# An antibody Fv against an HMA domain-containing protein from Micrococcales

Target, the HMA domain-containing protein: MTTSTFKITGLTCGHCVNAVKEEVGELAGVESAEVELVKGGESTLTIQADRALTKADIAPAIEEAGESYAIVG

Starting Fv, numbered sequentially along each chain: VH: EVKLVESGGGLVQPGGSLRLACATSGFTFDKTWMSWVRQPPGKALEWLGFISSGASGDTTEYSASVKGRFTISRDNSQSSLYLQMNTLRAEDSATYYCAREDKKRGFGLEYWGQGTLVTVSA VL: DIVMTQSPSSLAVSAGEKVTMNCKSSQSLRIEGHPNQYLAWYQQKPGQSPKLLIYWASTRYSGVPDRFTGSGSGTDFALTISSVQAEDLAVYYCKQSFDPPTFGGGTKLEIK

All structures and outcomes described here came from computed predictions of the interface, not from measurements of binding.

## Heavy CDR2 and the light-chain loops

The first design combined heavy Ala55Val with light Ile31Phe/Pro100Leu. It was predicted to bind more weakly than the starting Fv, which remained the reference. Light Ile31 had rested against target Gly10, Thr12 and Gly40, while heavy Ala55 and light Pro100 had only grazed target Glu26 and Cys13, respectively. The variant could not be placed reliably on the target. Larger side chains may have crowded the interface, but no single change could be blamed.

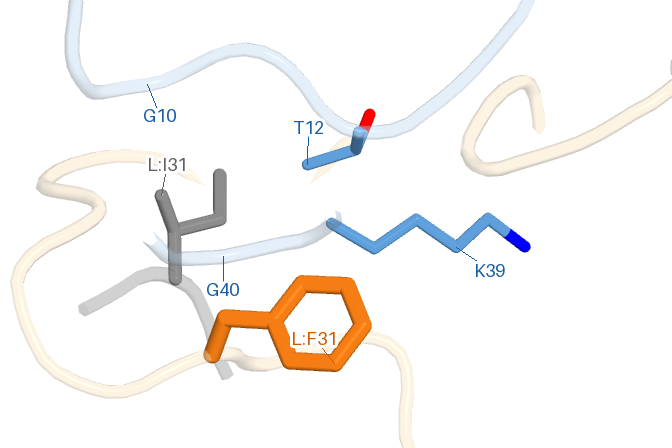
Light Ile31Phe is shown with the old side chain in gray, the new one in orange, and target Gly10, Thr12, Lys39 and Gly40 in blue. Dashes in these pictures mark polar contacts in a single prediction; some don't hold up in repeat predictions, and the text doesn't count them.

For predicted binding, heavy Ser56Asn was neutral. Serine had made no lasting contact, and the longer asparagine merely brushed target Lys21, Glu22 and Gly25, apparently too lightly to matter. Serine stayed.

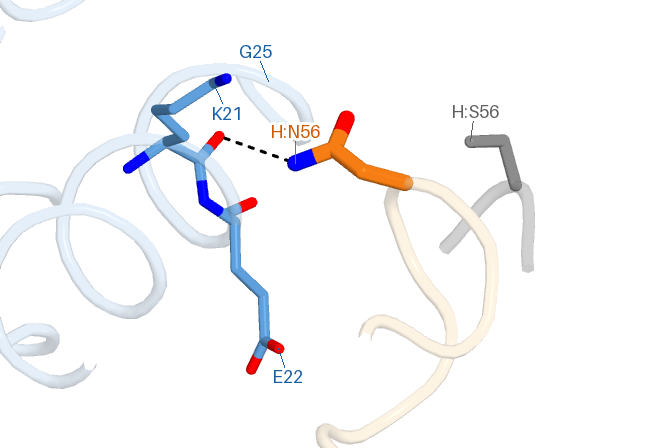
Heavy Ser56Asn is shown beside target Lys21, Glu22 and Gly25.

With light Gly33Asn, computed affinity stayed about level with the reference. Neither residue engaged the target steadily, and heavy Phe50 lost its packing against target Asn18 at no evident cost. The change was not kept.

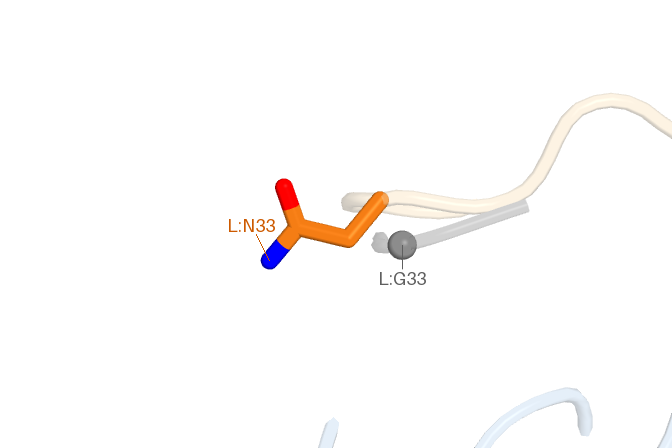
Light Gly33Asn is shown with no target residue near enough to draw.

## Heavy CDR3 and the surrounding loops

The heavy Ser52Thr/Gly106Arg design gained predicted affinity and became the reference. Where glycine had made no steady contact, heavy Arg106 lay against target Cys16 and hydrogen-bonded to Thr12, Tyr69 and the backbone of Gly10. Heavy Thr52 skimmed target Glu22, as serine had, and also Asn18. Elsewhere, heavy Phe50, Ser53 and Phe107 gave up some contact. Reaching a polar patch with hydrogen-bond donors plausibly helped, although the two changes were not tested separately.

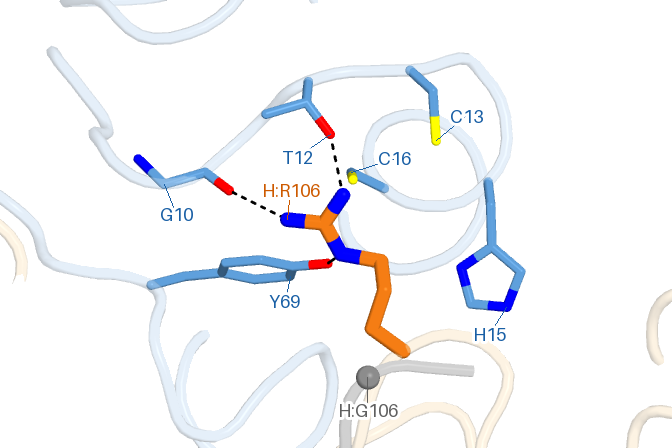
Heavy Gly106Arg is shown among target Gly10, Thr12, Cys16 and Tyr69.

For modelled binding, heavy Arg106Pro with light Asp99Trp was very harmful, and the pair was discarded. No dependable binding geometry emerged. Proline could not supply the arginine's hydrogen bonds and would have constrained the loop, while tryptophan removed the charge that had paired light Asp99 with target Lys39. Either or both could have caused the loss.

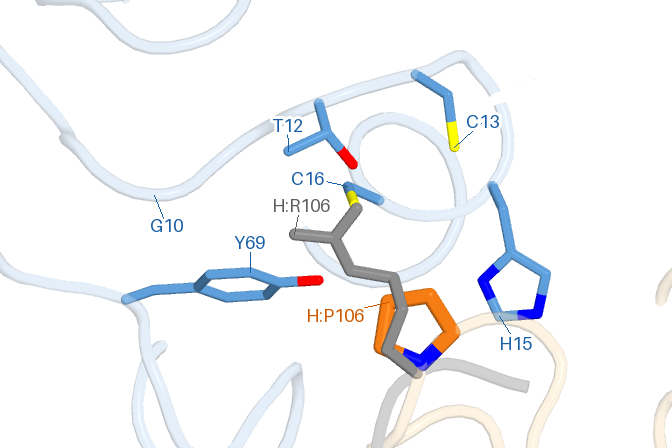
Heavy Arg106Pro is shown among target Gly10, Thr12, Cys16 and Tyr69.

Light Gly33Asn, tried again on the current reference, was predicted to bind about the same. The position still had no stable contact, although neighboring light Glu32 gained a backbone hydrogen bond with target Gly40. Glycine was retained.

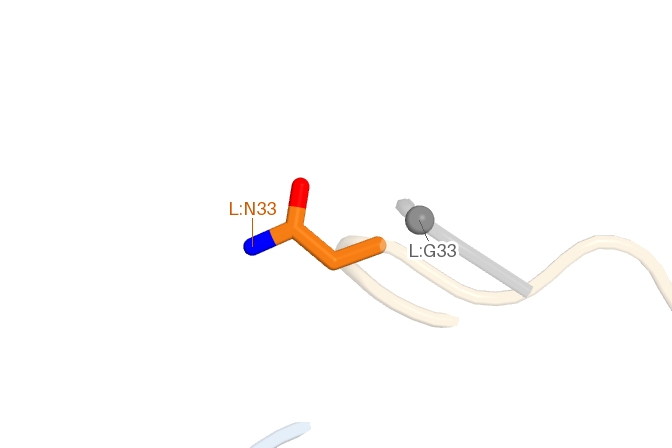
Light Gly33Asn is shown without any target residue in drawing range.

With heavy Lys103Asn and light Ile31Gln together, expected affinity fell sharply, and the reference stood. Heavy Lys103 had formed salt bridges with target Glu22 and Glu23, and light Ile31 had offered a nonpolar surface to target Gly10, Thr12 and Gly40. The variant had no trustworthy placement, so the lost charge and the more polar light-chain surface both remained possible causes.

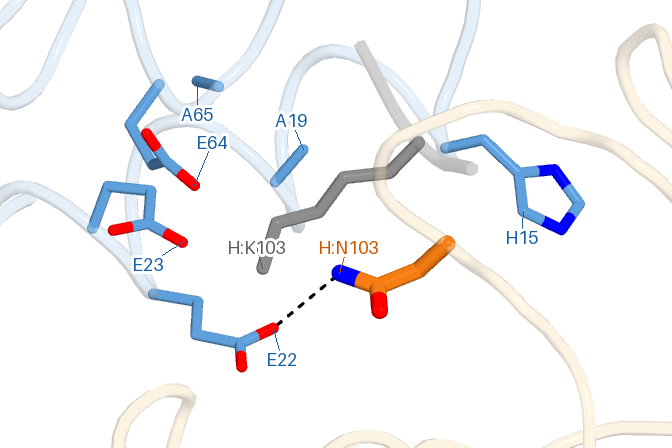
Heavy Lys103Asn is shown near target Ala19, Glu22, Glu23 and Glu64.

The heavy Arg106Gln design gained computed affinity and became the reference. Glutamine gave up the arginine's hydrogen bonds and only lightly met target Cys16, Ser68 and Tyr69, and light Asn36 lost packing against target Ser68. However, heavy Trp47 now met target His15, heavy Ser53 recovered its backbone hydrogen bond to target Glu22, and heavy Lys104 formed a salt bridge with target Glu67. The smaller, neutral side chain may have let the rest of the site settle more closely.

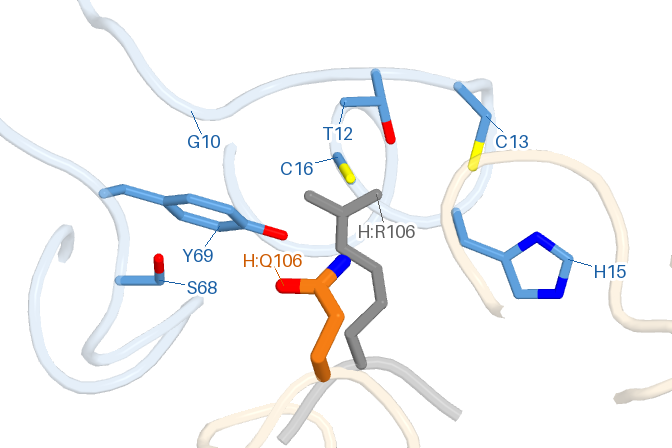
Heavy Arg106Gln is shown among target Thr12, Cys16, Ser68 and Tyr69.

## The CDR1 loops

For predicted binding, heavy Lys31Arg was harmful and was dropped. Lysine had made no steady contact, whereas arginine formed a salt bridge with target Glu26. The contacts did not explain the loss, a reminder that an added ion pair need not bring a net gain.

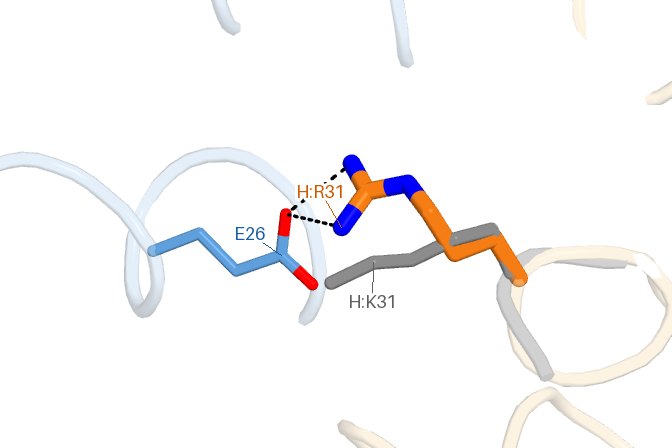
Heavy Lys31Arg is shown beside target Glu26.

Light Tyr38Arg was modelled to bind more weakly than the reference. Tyrosine had hydrogen-bonded to target Ser68 and the Gly10 backbone while lying against Thr12 and Ser68. Arginine preserved those bonds and also bonded to target Thr12, but lost the packing. Elsewhere, heavy Glu101 gained a hydrogen bond to target His15, while heavy Lys104 lost its salt bridge to target Glu67 and light Asn36 its bond to target Ser68. The flat ring probably supplied a fit that hydrogen bonds could not replace, and tyrosine stayed.

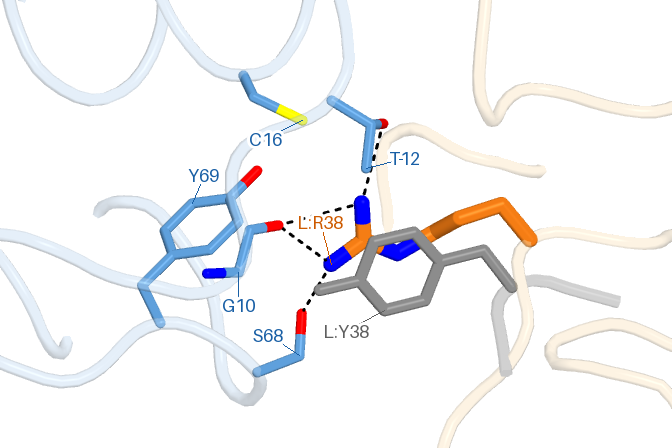
Light Tyr38Arg is shown with target Gly10, Thr12 and Ser68.

## The aromatic residues of the CDR3 loops

As far as predicted binding went, light Phe98Tyr was beneficial, and it was carried forward. Both rings lay against target Thr12 and Lys39, and both residues bonded to Thr12 through their backbone. The added hydroxyl may have suited these polar surroundings, but the unchanged contacts gave no explanation.

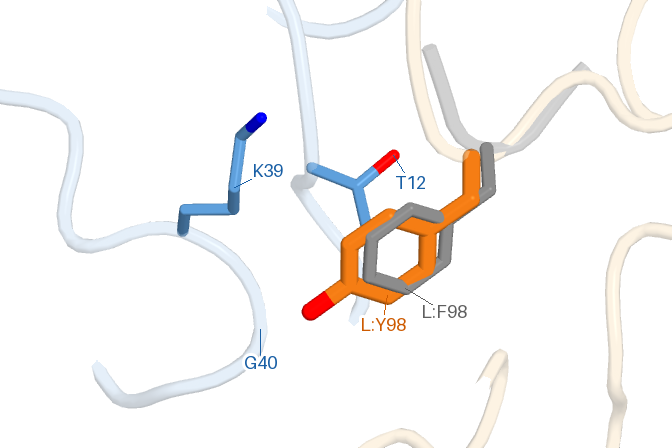
Light Phe98Tyr is shown beside target Thr12, Lys39 and Gly40.

For heavy Phe107Leu, computed affinity fell relative to the reference. Phenylalanine had covered target His15 and Cys16, whereas leucine held neither. Heavy Glu61, Glu101 and Gln106 gained contacts around target Gly14 and His15, but heavy Lys104 lost its packing and salt bridge with target Glu67, and light Pro101 no longer rested on target His15. This part of the helix seemed to prefer a broad aromatic face, and phenylalanine was kept.

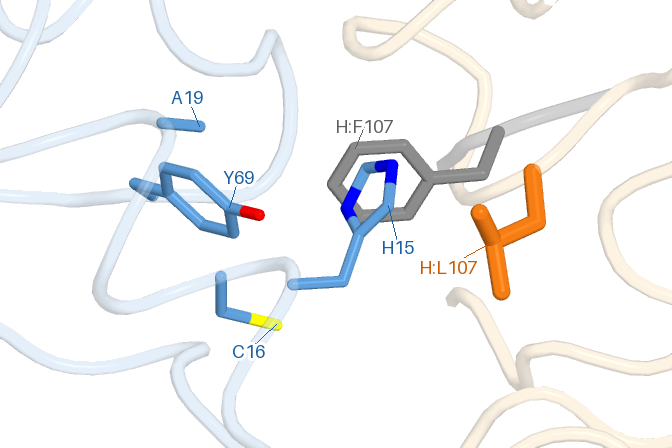
Heavy Phe107Leu is shown with target His15, Cys16, Ala19 and Tyr69.

The design pairing heavy Phe107Pro with light Tyr98Phe lost a great deal of predicted affinity and was set aside. Proline, like leucine, failed to hold target His15 and Cys16, while light Phe98 kept the tyrosine's contacts. Among other shifts, heavy Lys104 lost its salt bridges to target Glu64 and Glu67. Both changes probably contributed, since the single changes had favored a ring at heavy 107 and tyrosine at light 98.

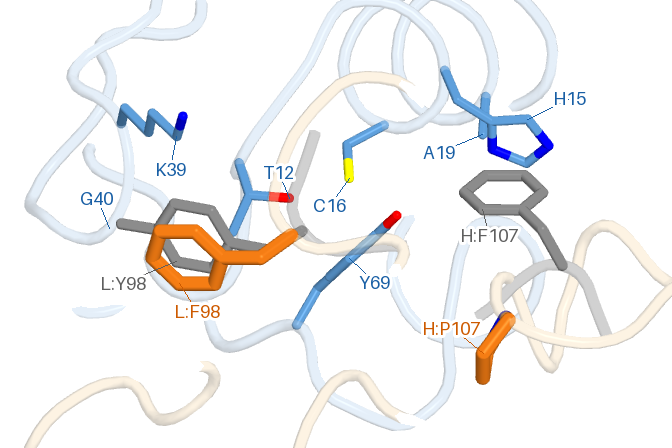
Heavy Phe107Pro and light Tyr98Phe are shown with target Thr12, His15, Cys16 and Lys39.

## The rim of the interface

Heavy Ser56Asn, revisited on this reference, was inconsequential for modelled binding. Serine now grazed target Glu22, whereas asparagine pressed against it and hydrogen-bonded both to it and to the backbone of target Asn18. Such bonds may only have replaced those made with water. The change was not adopted.

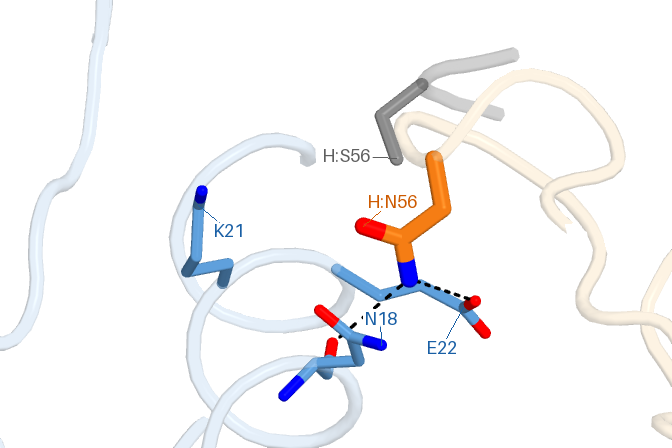
Heavy Ser56Asn is shown beside target Asn18, Lys21 and Glu22.

Heavy Gly57Ser/Arg105Lys with light His34Phe was predicted to bind more tightly and became the reference. Heavy position 57 made no steady contact before or after. Heavy Lys105 kept the arginine's salt bridge to target Glu67 without its packing. Light His34 had lain against target Thr9, Gly10 and Ser68 and bonded to the Ser68 backbone, whereas phenylalanine kept only the Ser68 packing. Nearby, light Ile31 gained contact with target Gly10, and light Glu32 met target Gly41 while approaching the like-charged Glu42. The light CDR1 loop may have settled more favorably, but no single change could be credited.

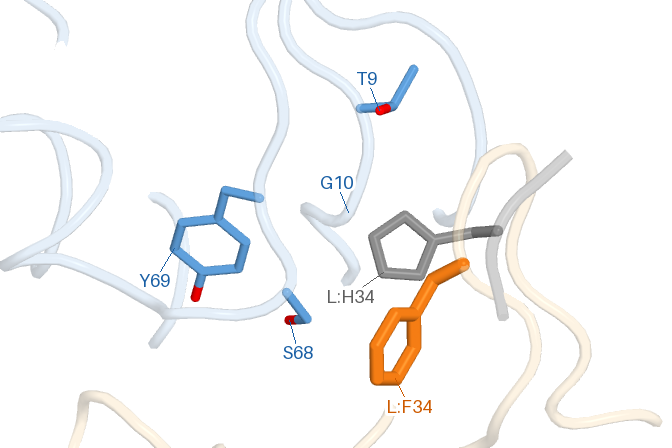
Light His34Phe is shown with target Thr9, Gly10, Ser68 and Tyr69.

## The interface as a whole

This last design was the best overall, with a confidently modelled interface and far better predicted binding than the start. It carried heavy Ser52Thr/Gly57Ser/Arg105Lys/Gly106Gln and light His34Phe/Phe98Tyr.

Final Fv: VH: EVKLVESGGGLVQPGGSLRLACATSGFTFDKTWMSWVRQPPGKALEWLGFITSGASSDTTEYSASVKGRFTISRDNSQSSLYLQMNTLRAEDSATYYCAREDKKKQFGLEYWGQGTLVTVSA VL: DIVMTQSPSSLAVSAGEKVTMNCKSSQSLRIEGFPNQYLAWYQQKPGQSPKLLIYWASTRYSGVPDRFTGSGSGTDFALTISSVQAEDLAVYYCKQSYDPPTFGGGTKLEIK

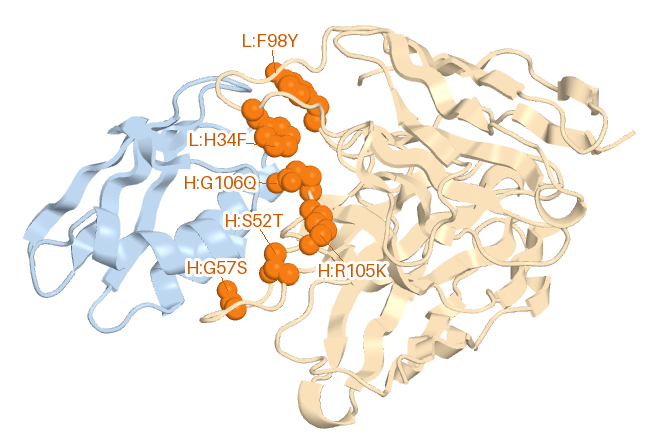
The final complex is shown with the target in pale blue, the Fv in pale orange, and side chains that differ from the start as orange spheres.

The predictions favored aromatic side chains against the target helix bearing His15, supplied by heavy Trp33, Trp47, Phe50 and Phe107. Opposite the target's glutamates, the best design held positive charges: heavy Lys103 for Glu22 and Glu23, heavy Lys104 for Glu64 and Glu67, and heavy Lys105 for Glu67. At heavy 106, neutral glutamine was preferred to arginine, and it finally hydrogen-bonded to target Ser68 and Tyr69.

Along the target's loops, the predictions favored tyrosines at light 38 and 98, both against target Thr12. Nonpolar light Ile31 and acidic light Asp99, the partner of target Lys39, also appeared worth keeping, although neither was changed alone.

The predictions argued against replacing the rings at heavy 107 or light 38, and against combinations that put proline at heavy 106 or 107 or removed the charge at heavy 103. Extra polar contacts at the rim brought nothing at heavy 56 and accompanied a loss at heavy 31, so the fit of the whole interface appeared to matter more than any added bond.